A binder for this site on the ubiquinone-binding protein of a Moraxellaceae bacterium has to cover greasy side chains while satisfying the polar groups beside them. The target presents F115, L116, F118 and A119 on a helix, with M57 and V59 nearby and the amides of Q112 and Q113 on a loop.

Target sequence: MSQAITRTVLVPYSAQEMYDLVCDVARYREFLPGCISSEVVASGETELIGRMTITRMGVTQHMVSRNRMQAPSRIDIEYVEGPFEHLVAHWLFEPLQEKACKVTFSMEFSVQQRFLQFAVNAAVQQGANETVDAFHKRAGQIYGKR

The starting design is a 65-residue minibinder with an N-terminal loop and two helices: EKKFNLSREEALKFLENIKRIFEEKYDEEKEKFLADGGTEEEFEEYWGEKKNGTIKYFKDEYLNN

Backbone model:
Amino acid sequence: MSQAITRTVLVPYSAQEMYDLVCDVARYREFLPGCISSEVVASGETELIGRMTITRMGVTQHMVSRNRMQAPSRIDIEYVEGPFEHLVAHWLFEPLQEKACKVTFSMEFSVQQRFLQFAVNAAVQQGANETVDAFHKRAGQIYGKR
Amino acid sequence: EKKFNLSREEALKFLENIKRIFEEKYDEEKEKFLADGGTEEEFEEYWGEKKNGTIKYFKDEYLNN
């Protein structure tokens, strides 16, 4: 059974500013909670392959992502991951004003072991919230608080 | 079919996080249950069975106890 979670925030940074932060996979280890390592394996104008090591729920996971980018409004991400039969993420950056946007982060996933469904859903939602908050905080570090 | 590849140490940590999640989500899920017309007594039974079932199946699958 496929599950989905979504987190939306309004931030005082432009769509381009937030898009640039999310595209910079090589720097994720500097600020994303649980991210031990991150690197760009291959990159092009509209596509990027990232490799990351992330600790969540006390477990270290090695992830490879294929990111497809539509600057400055959208990033679509496909993951290879442990118990998930399917795991994808989407970033949308919708301009509100010159220096403000609505950021939507969503994940779609399926859990093979249904007895874990509730716990995994909660963990994924918490992880998504932490990720969005980390990018918002990072924007303040890079672009200045607004 | 894919699973978490967990050492015993990792499985124990994962289990503790499962327990923590059930504790943290108690209030929110109770309020939803009551709003849908359930009673507190029905929720406690439902929640207990859900929590204990998850823990039991996780132990059986990853800790082999």

All structures and outcomes here are computed predictions, untested by experiment. Each mutant is compared with the baseline, the best design so far.

## Position 50

What does K50L do in binder helix 2? Predicted binding is greatly reduced, so the starting design stays. The lysine lies against target F118, but the leucine mutant cannot be placed reliably, leaving no contacts to explain the loss.

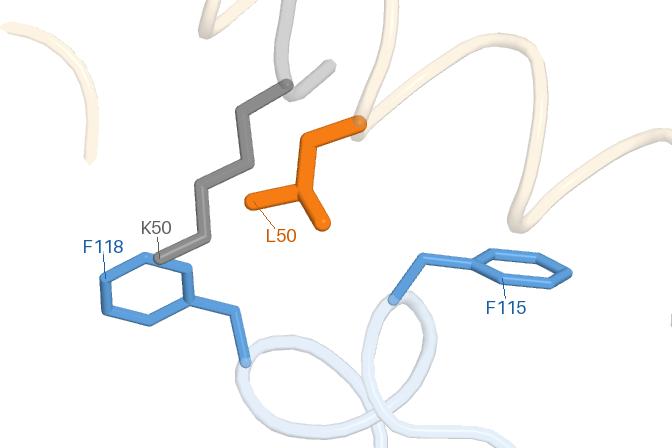
K50L beside target F115 and F118, with the old side chain gray, the new one orange and target residues blue. Only one of the repeated predictions is pictured each time, with dashes for its possible hydrogen bonds; the discussion ignores those that don't recur across predictions.

## Position 59

How does the charge reversal K59E fare? It is predicted to be strongly deleterious and is dropped. Binder K59, in helix 2, has no lasting contact with the target, yet the mutant lacks a dependable pose. Contacts do not explain this.

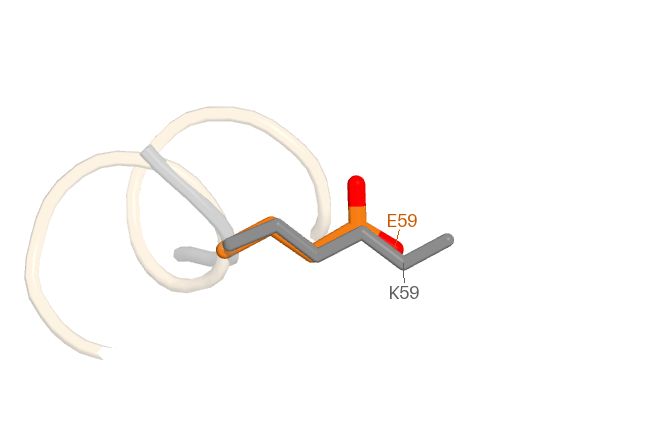
K59E laid onto the earlier pose, with no target residue close enough to draw.

## Positions 17 and 57

What comes of N17S+Y57D, one mutation in each helix? The mutant is predicted to bind better and becomes the baseline. Binder S17 still touches target M57, though here without asparagine's hydrogen bond to its backbone. Binder D57 meets target F115, as the tyrosine did. Smaller side chains seem sufficient at both positions, but neither mutation can be credited alone.

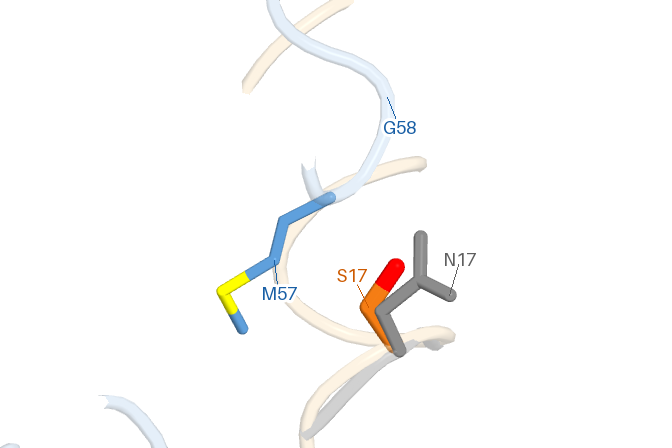
N17S beside target M57 and G58.

## Positions 17 and 58

What about S17V+F58Y? This is a much poorer predicted binder and is set aside. The new residues still meet target M57 and F115, respectively, but binder K13 loses target G58 and binder F14 loses target M57. Branched valine may displace that loop, or tyrosine's hydroxyl may suit its greasy surroundings poorly.

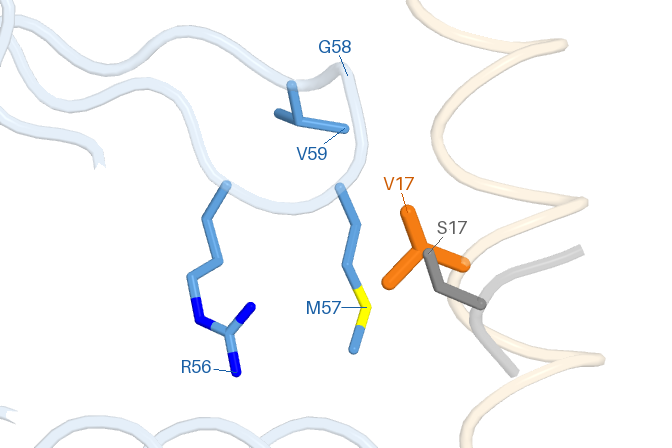
S17V with target R56, M57, G58 and V59.

## Positions 6 and 13

How does the binder respond to L6H+K13R? Predicted binding is sharply reduced, and the baseline holds. Binder L6, in the loop, rests on target V59, and K13, in helix 1, on target G58. The mutant has no reliable pose. Histidine's polarity or arginine's bulk could be responsible.

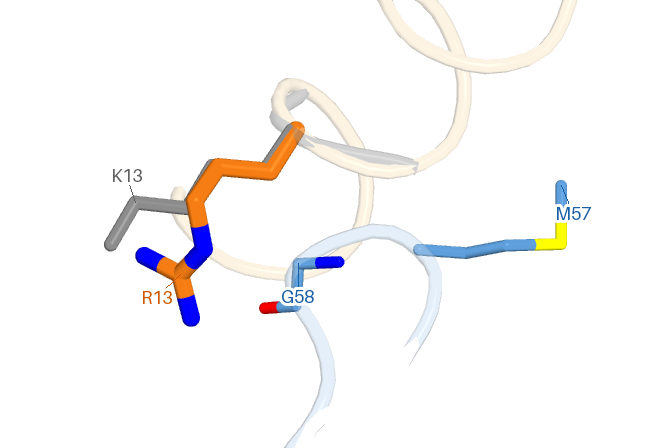
K13R laid onto the earlier pose, near target M57 and G58.

## Positions 4 and 25

What happens with F4R+K25D? The pair is predicted to be highly deleterious and is discarded. In this baseline, binder F4 grazes target Q61, while K25 in helix 1 lies across target F118 and A122. Aspartate lacks lysine's long hydrocarbon stretch, which may matter, but with two mutations and an uncertain pose the cause stays open.

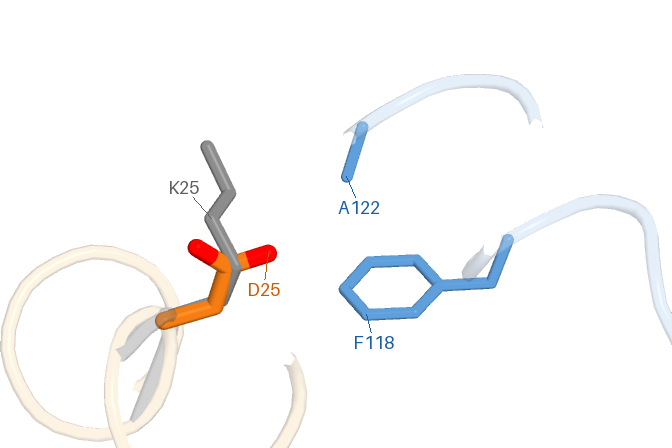
K25D laid onto the earlier pose, near target F118 and A122.

## Positions 10 and 14

Where does E10K+F14M, in helix 1, lead? The mutant is expected to be a far weaker binder and is not kept. Originally, binder E10 brushes target V59 and F14 sits among target M57, V59 and L116. The mutant docks differently, with K10 forming a salt bridge to target E78 and M14 meeting target I49, V64, S65, R66 and V80. These new contacts apparently cannot replace the old arrangement.

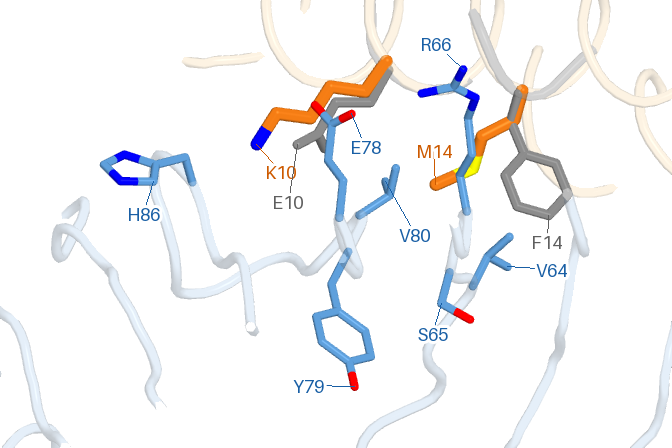
E10K+F14M, with the old binder laid onto the new pose, near target V64, S65, R66, E78 and V80.

## Position 10

And E10K by itself? It is predicted to bind far worse, so glutamate stays. The pose again changes, with lysine on target V80 in place of the light touch on V59. This charge reversal is therefore enough to upset the modelled complex without F14M, although such a slight original contact does not explain why.

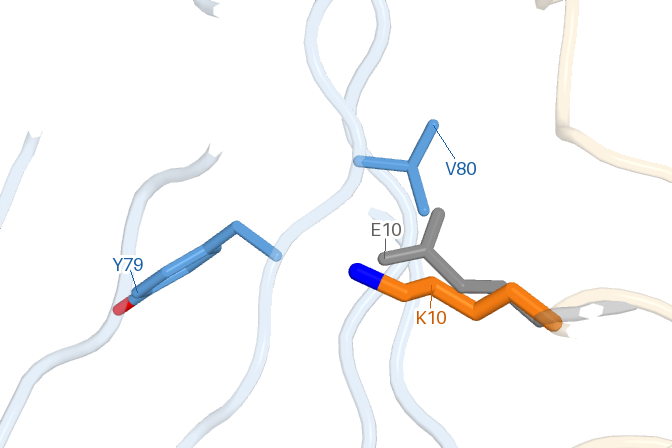
E10K, with the old binder laid onto the new pose, near target Y79 and V80.

## Positions 4 and 29

What is the effect of F4R+E29D? Predicted binding is greatly reduced, and neither mutation is retained. In an altered pose, binder residue 4 moves from target Q61 to V80, and the shorter D29 loses glutamate's contact with target F118. Both mutants containing F4R fare badly, which casts suspicion on it without isolating it.

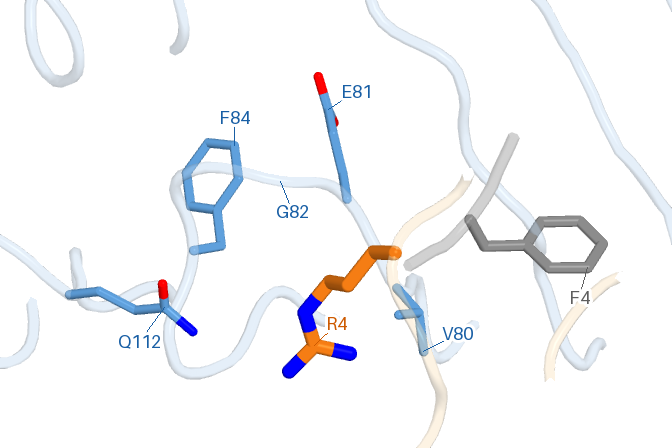
F4R, with the old binder laid onto the new pose, near target V80, E81, G82, F84 and Q112.

## Position 14

How does F14L, an exchange of hydrophobic residues, compare? It is a poorer predicted binder, so phenylalanine remains. Leucine keeps target M57 and V59 but loses L116. The larger ring seems to bridge from those two residues to the target helix, a span that leucine cannot cover.

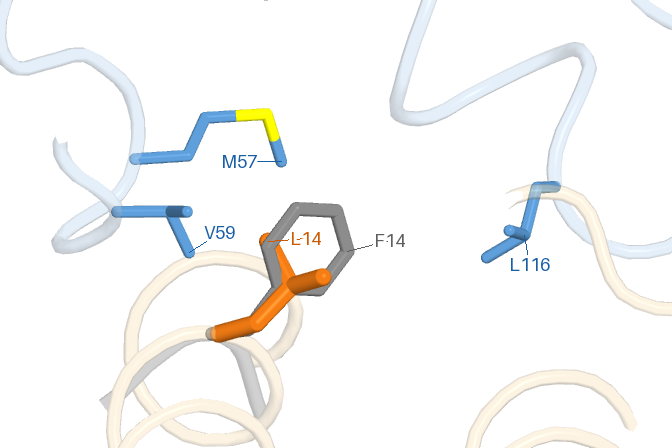
F14L with target M57, V59 and L116.

## Positions 14 and 58

What if two rings are replaced, as in F14L+F58I? The mutant is predicted to bind far worse and is dropped. No trustworthy pose replaces the one with binder F14 on target M57, V59 and L116 and binder F58 on target F115. The loss exceeds that of F14L alone, suggesting that the ring at 58 also contributes.

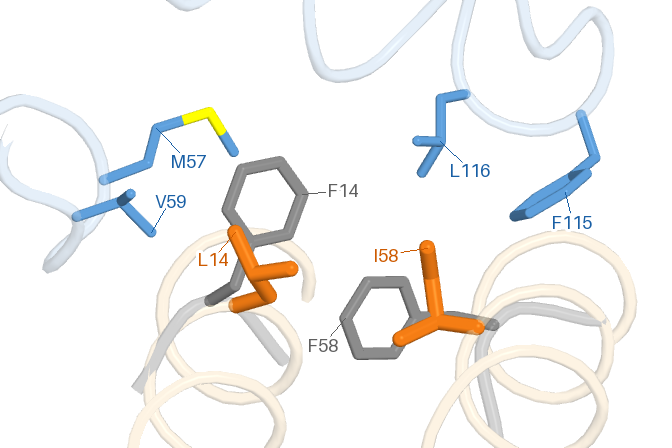
F14L+F58I laid onto the earlier pose, near target M57, V59, F115 and L116.

## Positions 14 and 18

What do the added hydroxyls of F14Y+I18T bring? The pair is predicted to be strongly deleterious, and the baseline stands. Binder F14 faces target M57, V59 and L116, and I18 faces target A119, whereas the mutant's placement is unresolved. Burying hydroxyls without hydrogen-bond partners is a plausible cost, though either mutation could dominate.

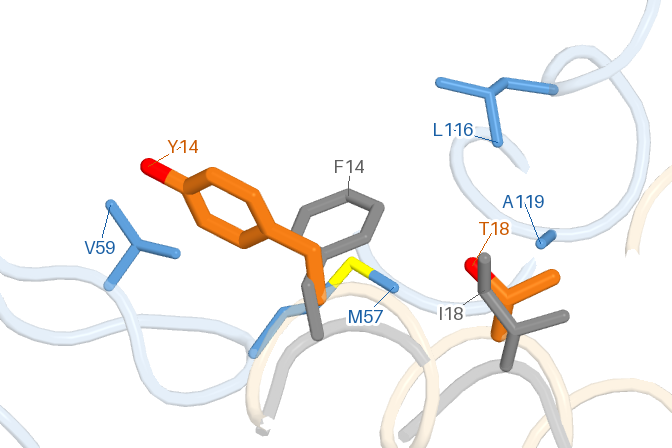
F14Y+I18T laid onto the earlier pose, near target M57, V59, L116 and A119.

## Position 50 revisited

What does K50L do now that N17S+Y57D is present? Predicted binding is improved, making this the new baseline. Leucine keeps the contact with target F118, plausibly as a better nonpolar partner for the ring. The binder's loop also gains contacts, K2 with target E85 and Q112, and K3 with target Q113. Since the same mutation fares badly in the starting design, any such advantage depends on the surrounding sequence.

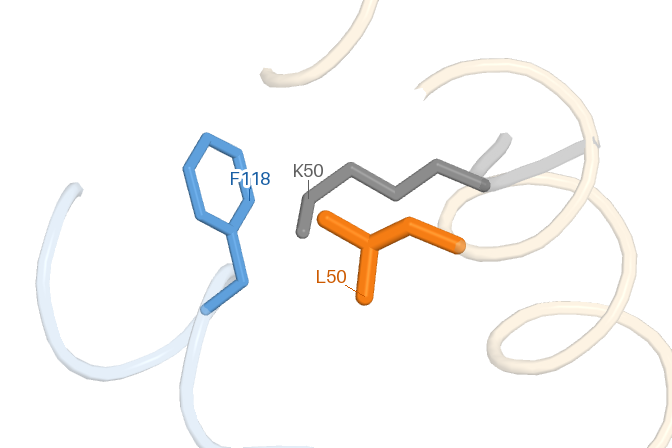
K50L beside target F118.

## Position 25

How does K25I turn out in helix 1? It is expected to be a weaker binder, and lysine is retained. Isoleucine still touches target F118 and A122, but binder I21 shifts from target A119 to M57, while binder I18 picks up A119. The branched side chain may seat the helix less favorably.

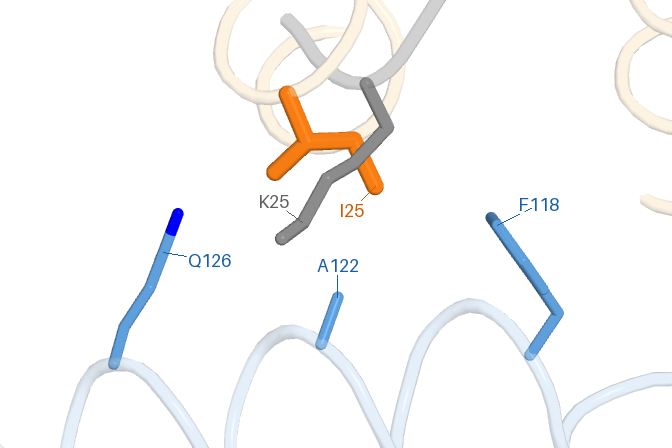
K25I with target F118, A122 and Q126.

## Position 3

What does K3L change in the binder's loop? It is predicted to be roughly neutral and is not adopted. Where lysine leans on target Q113, leucine touches target F84 and makes a backbone hydrogen bond to Q113. Binder Y62 also gains packing against Q113. However, binder K2 loses target E85 and Q112, and binder F4 loses its backbone bond to Q113, so gains and losses seem to cancel.

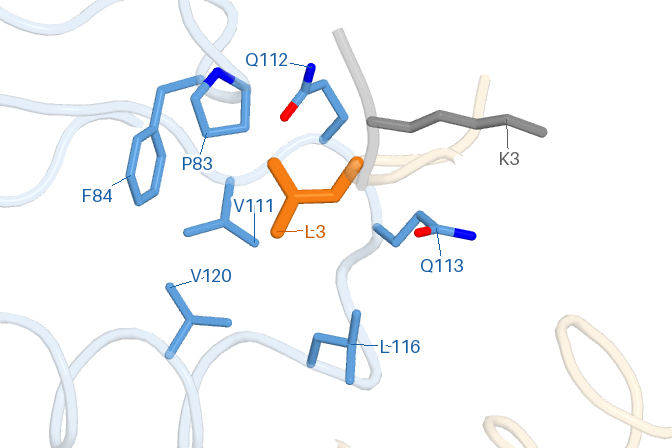
K3L with target residues including P83, F84, Q112 and Q113.

## Positions 3 and 17

What follows from K3E+S17N, which restores the original asparagine? Predicted binding is reduced, and the baseline is kept. At this stage, serine and asparagine both touch target M57 and hydrogen-bond to its backbone, and binder I21 gains M57 in the mutant. The loop changes more: residue 3 leaves target Q113 and only skims Q112, binder K2 loses Q112, and binder F4 loses target Q61 and its bond to Q113. A loosened loop may be the cause, but the mutations are not separated.

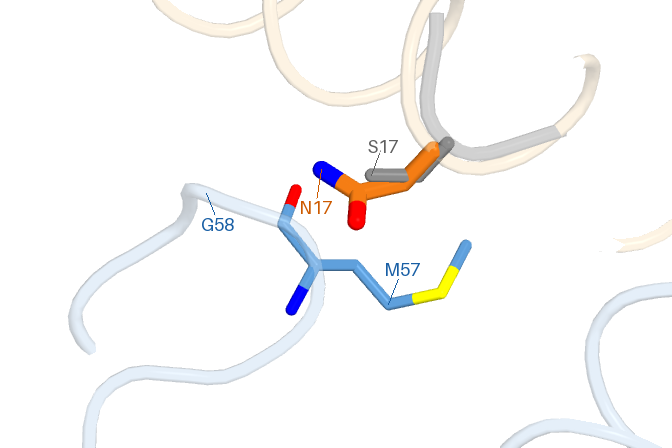
S17N beside target M57 and G58.

## Position 61

How does E61L fare in helix 2? It is predicted to bind worse and is not carried forward. Leucine keeps target F115 and adds Q113, but binder K3 loses Q113, and binder F4 loses both its backbone bond to Q113 and its contact with target L116. The local gain appears to come at the loop's expense.

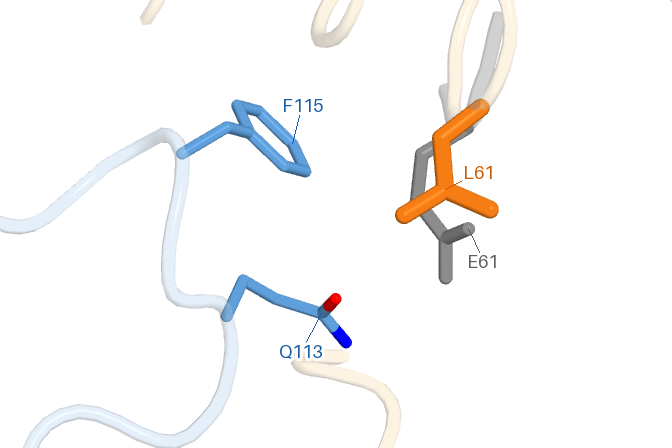
E61L beside target Q113 and F115.

## The resulting design

Which design comes out best? It carries N17S+K50L+Y57D and is predicted to bind far better than the start, with a confidently modelled interface: EKKFNLSREEALKFLESIKRIFEEKYDEEKEKFLADGGTEEEFEEYWGELKNGTIKDFKDEYLNN

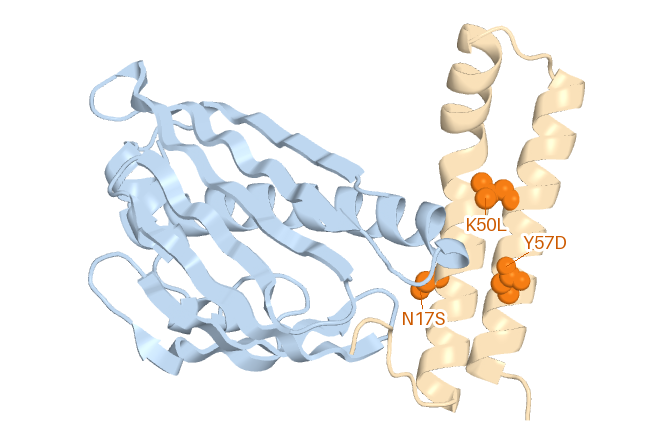
The final complex, with the target pale blue, the binder pale orange and side chains that differ from the start as orange spheres.

What does this target want from a binder? The predictions favor an aromatic and aliphatic center. Binder F14 bridges target M57, V59 and L116, and F58 meets target F115. Binder F22, W47 and L50 gather around target F118, along with the long side chains of K25 and E29. Leucine at 50 is favored with the small polar pair S17 and D57 present, and disfavored without it.

The models also favor a closely seated N-terminal loop, with binder F4 against target Q61, P83, L116 and V120 and backbone-bonded to Q113, and binder K2 and K3 along the target's polar rim. They argue against shrinking F14 to leucine, reversing the charge at binder E10 or K59, and assuming that more grease always helps: K25I and E61L both keep their local contacts yet disturb others and reduce predicted binding.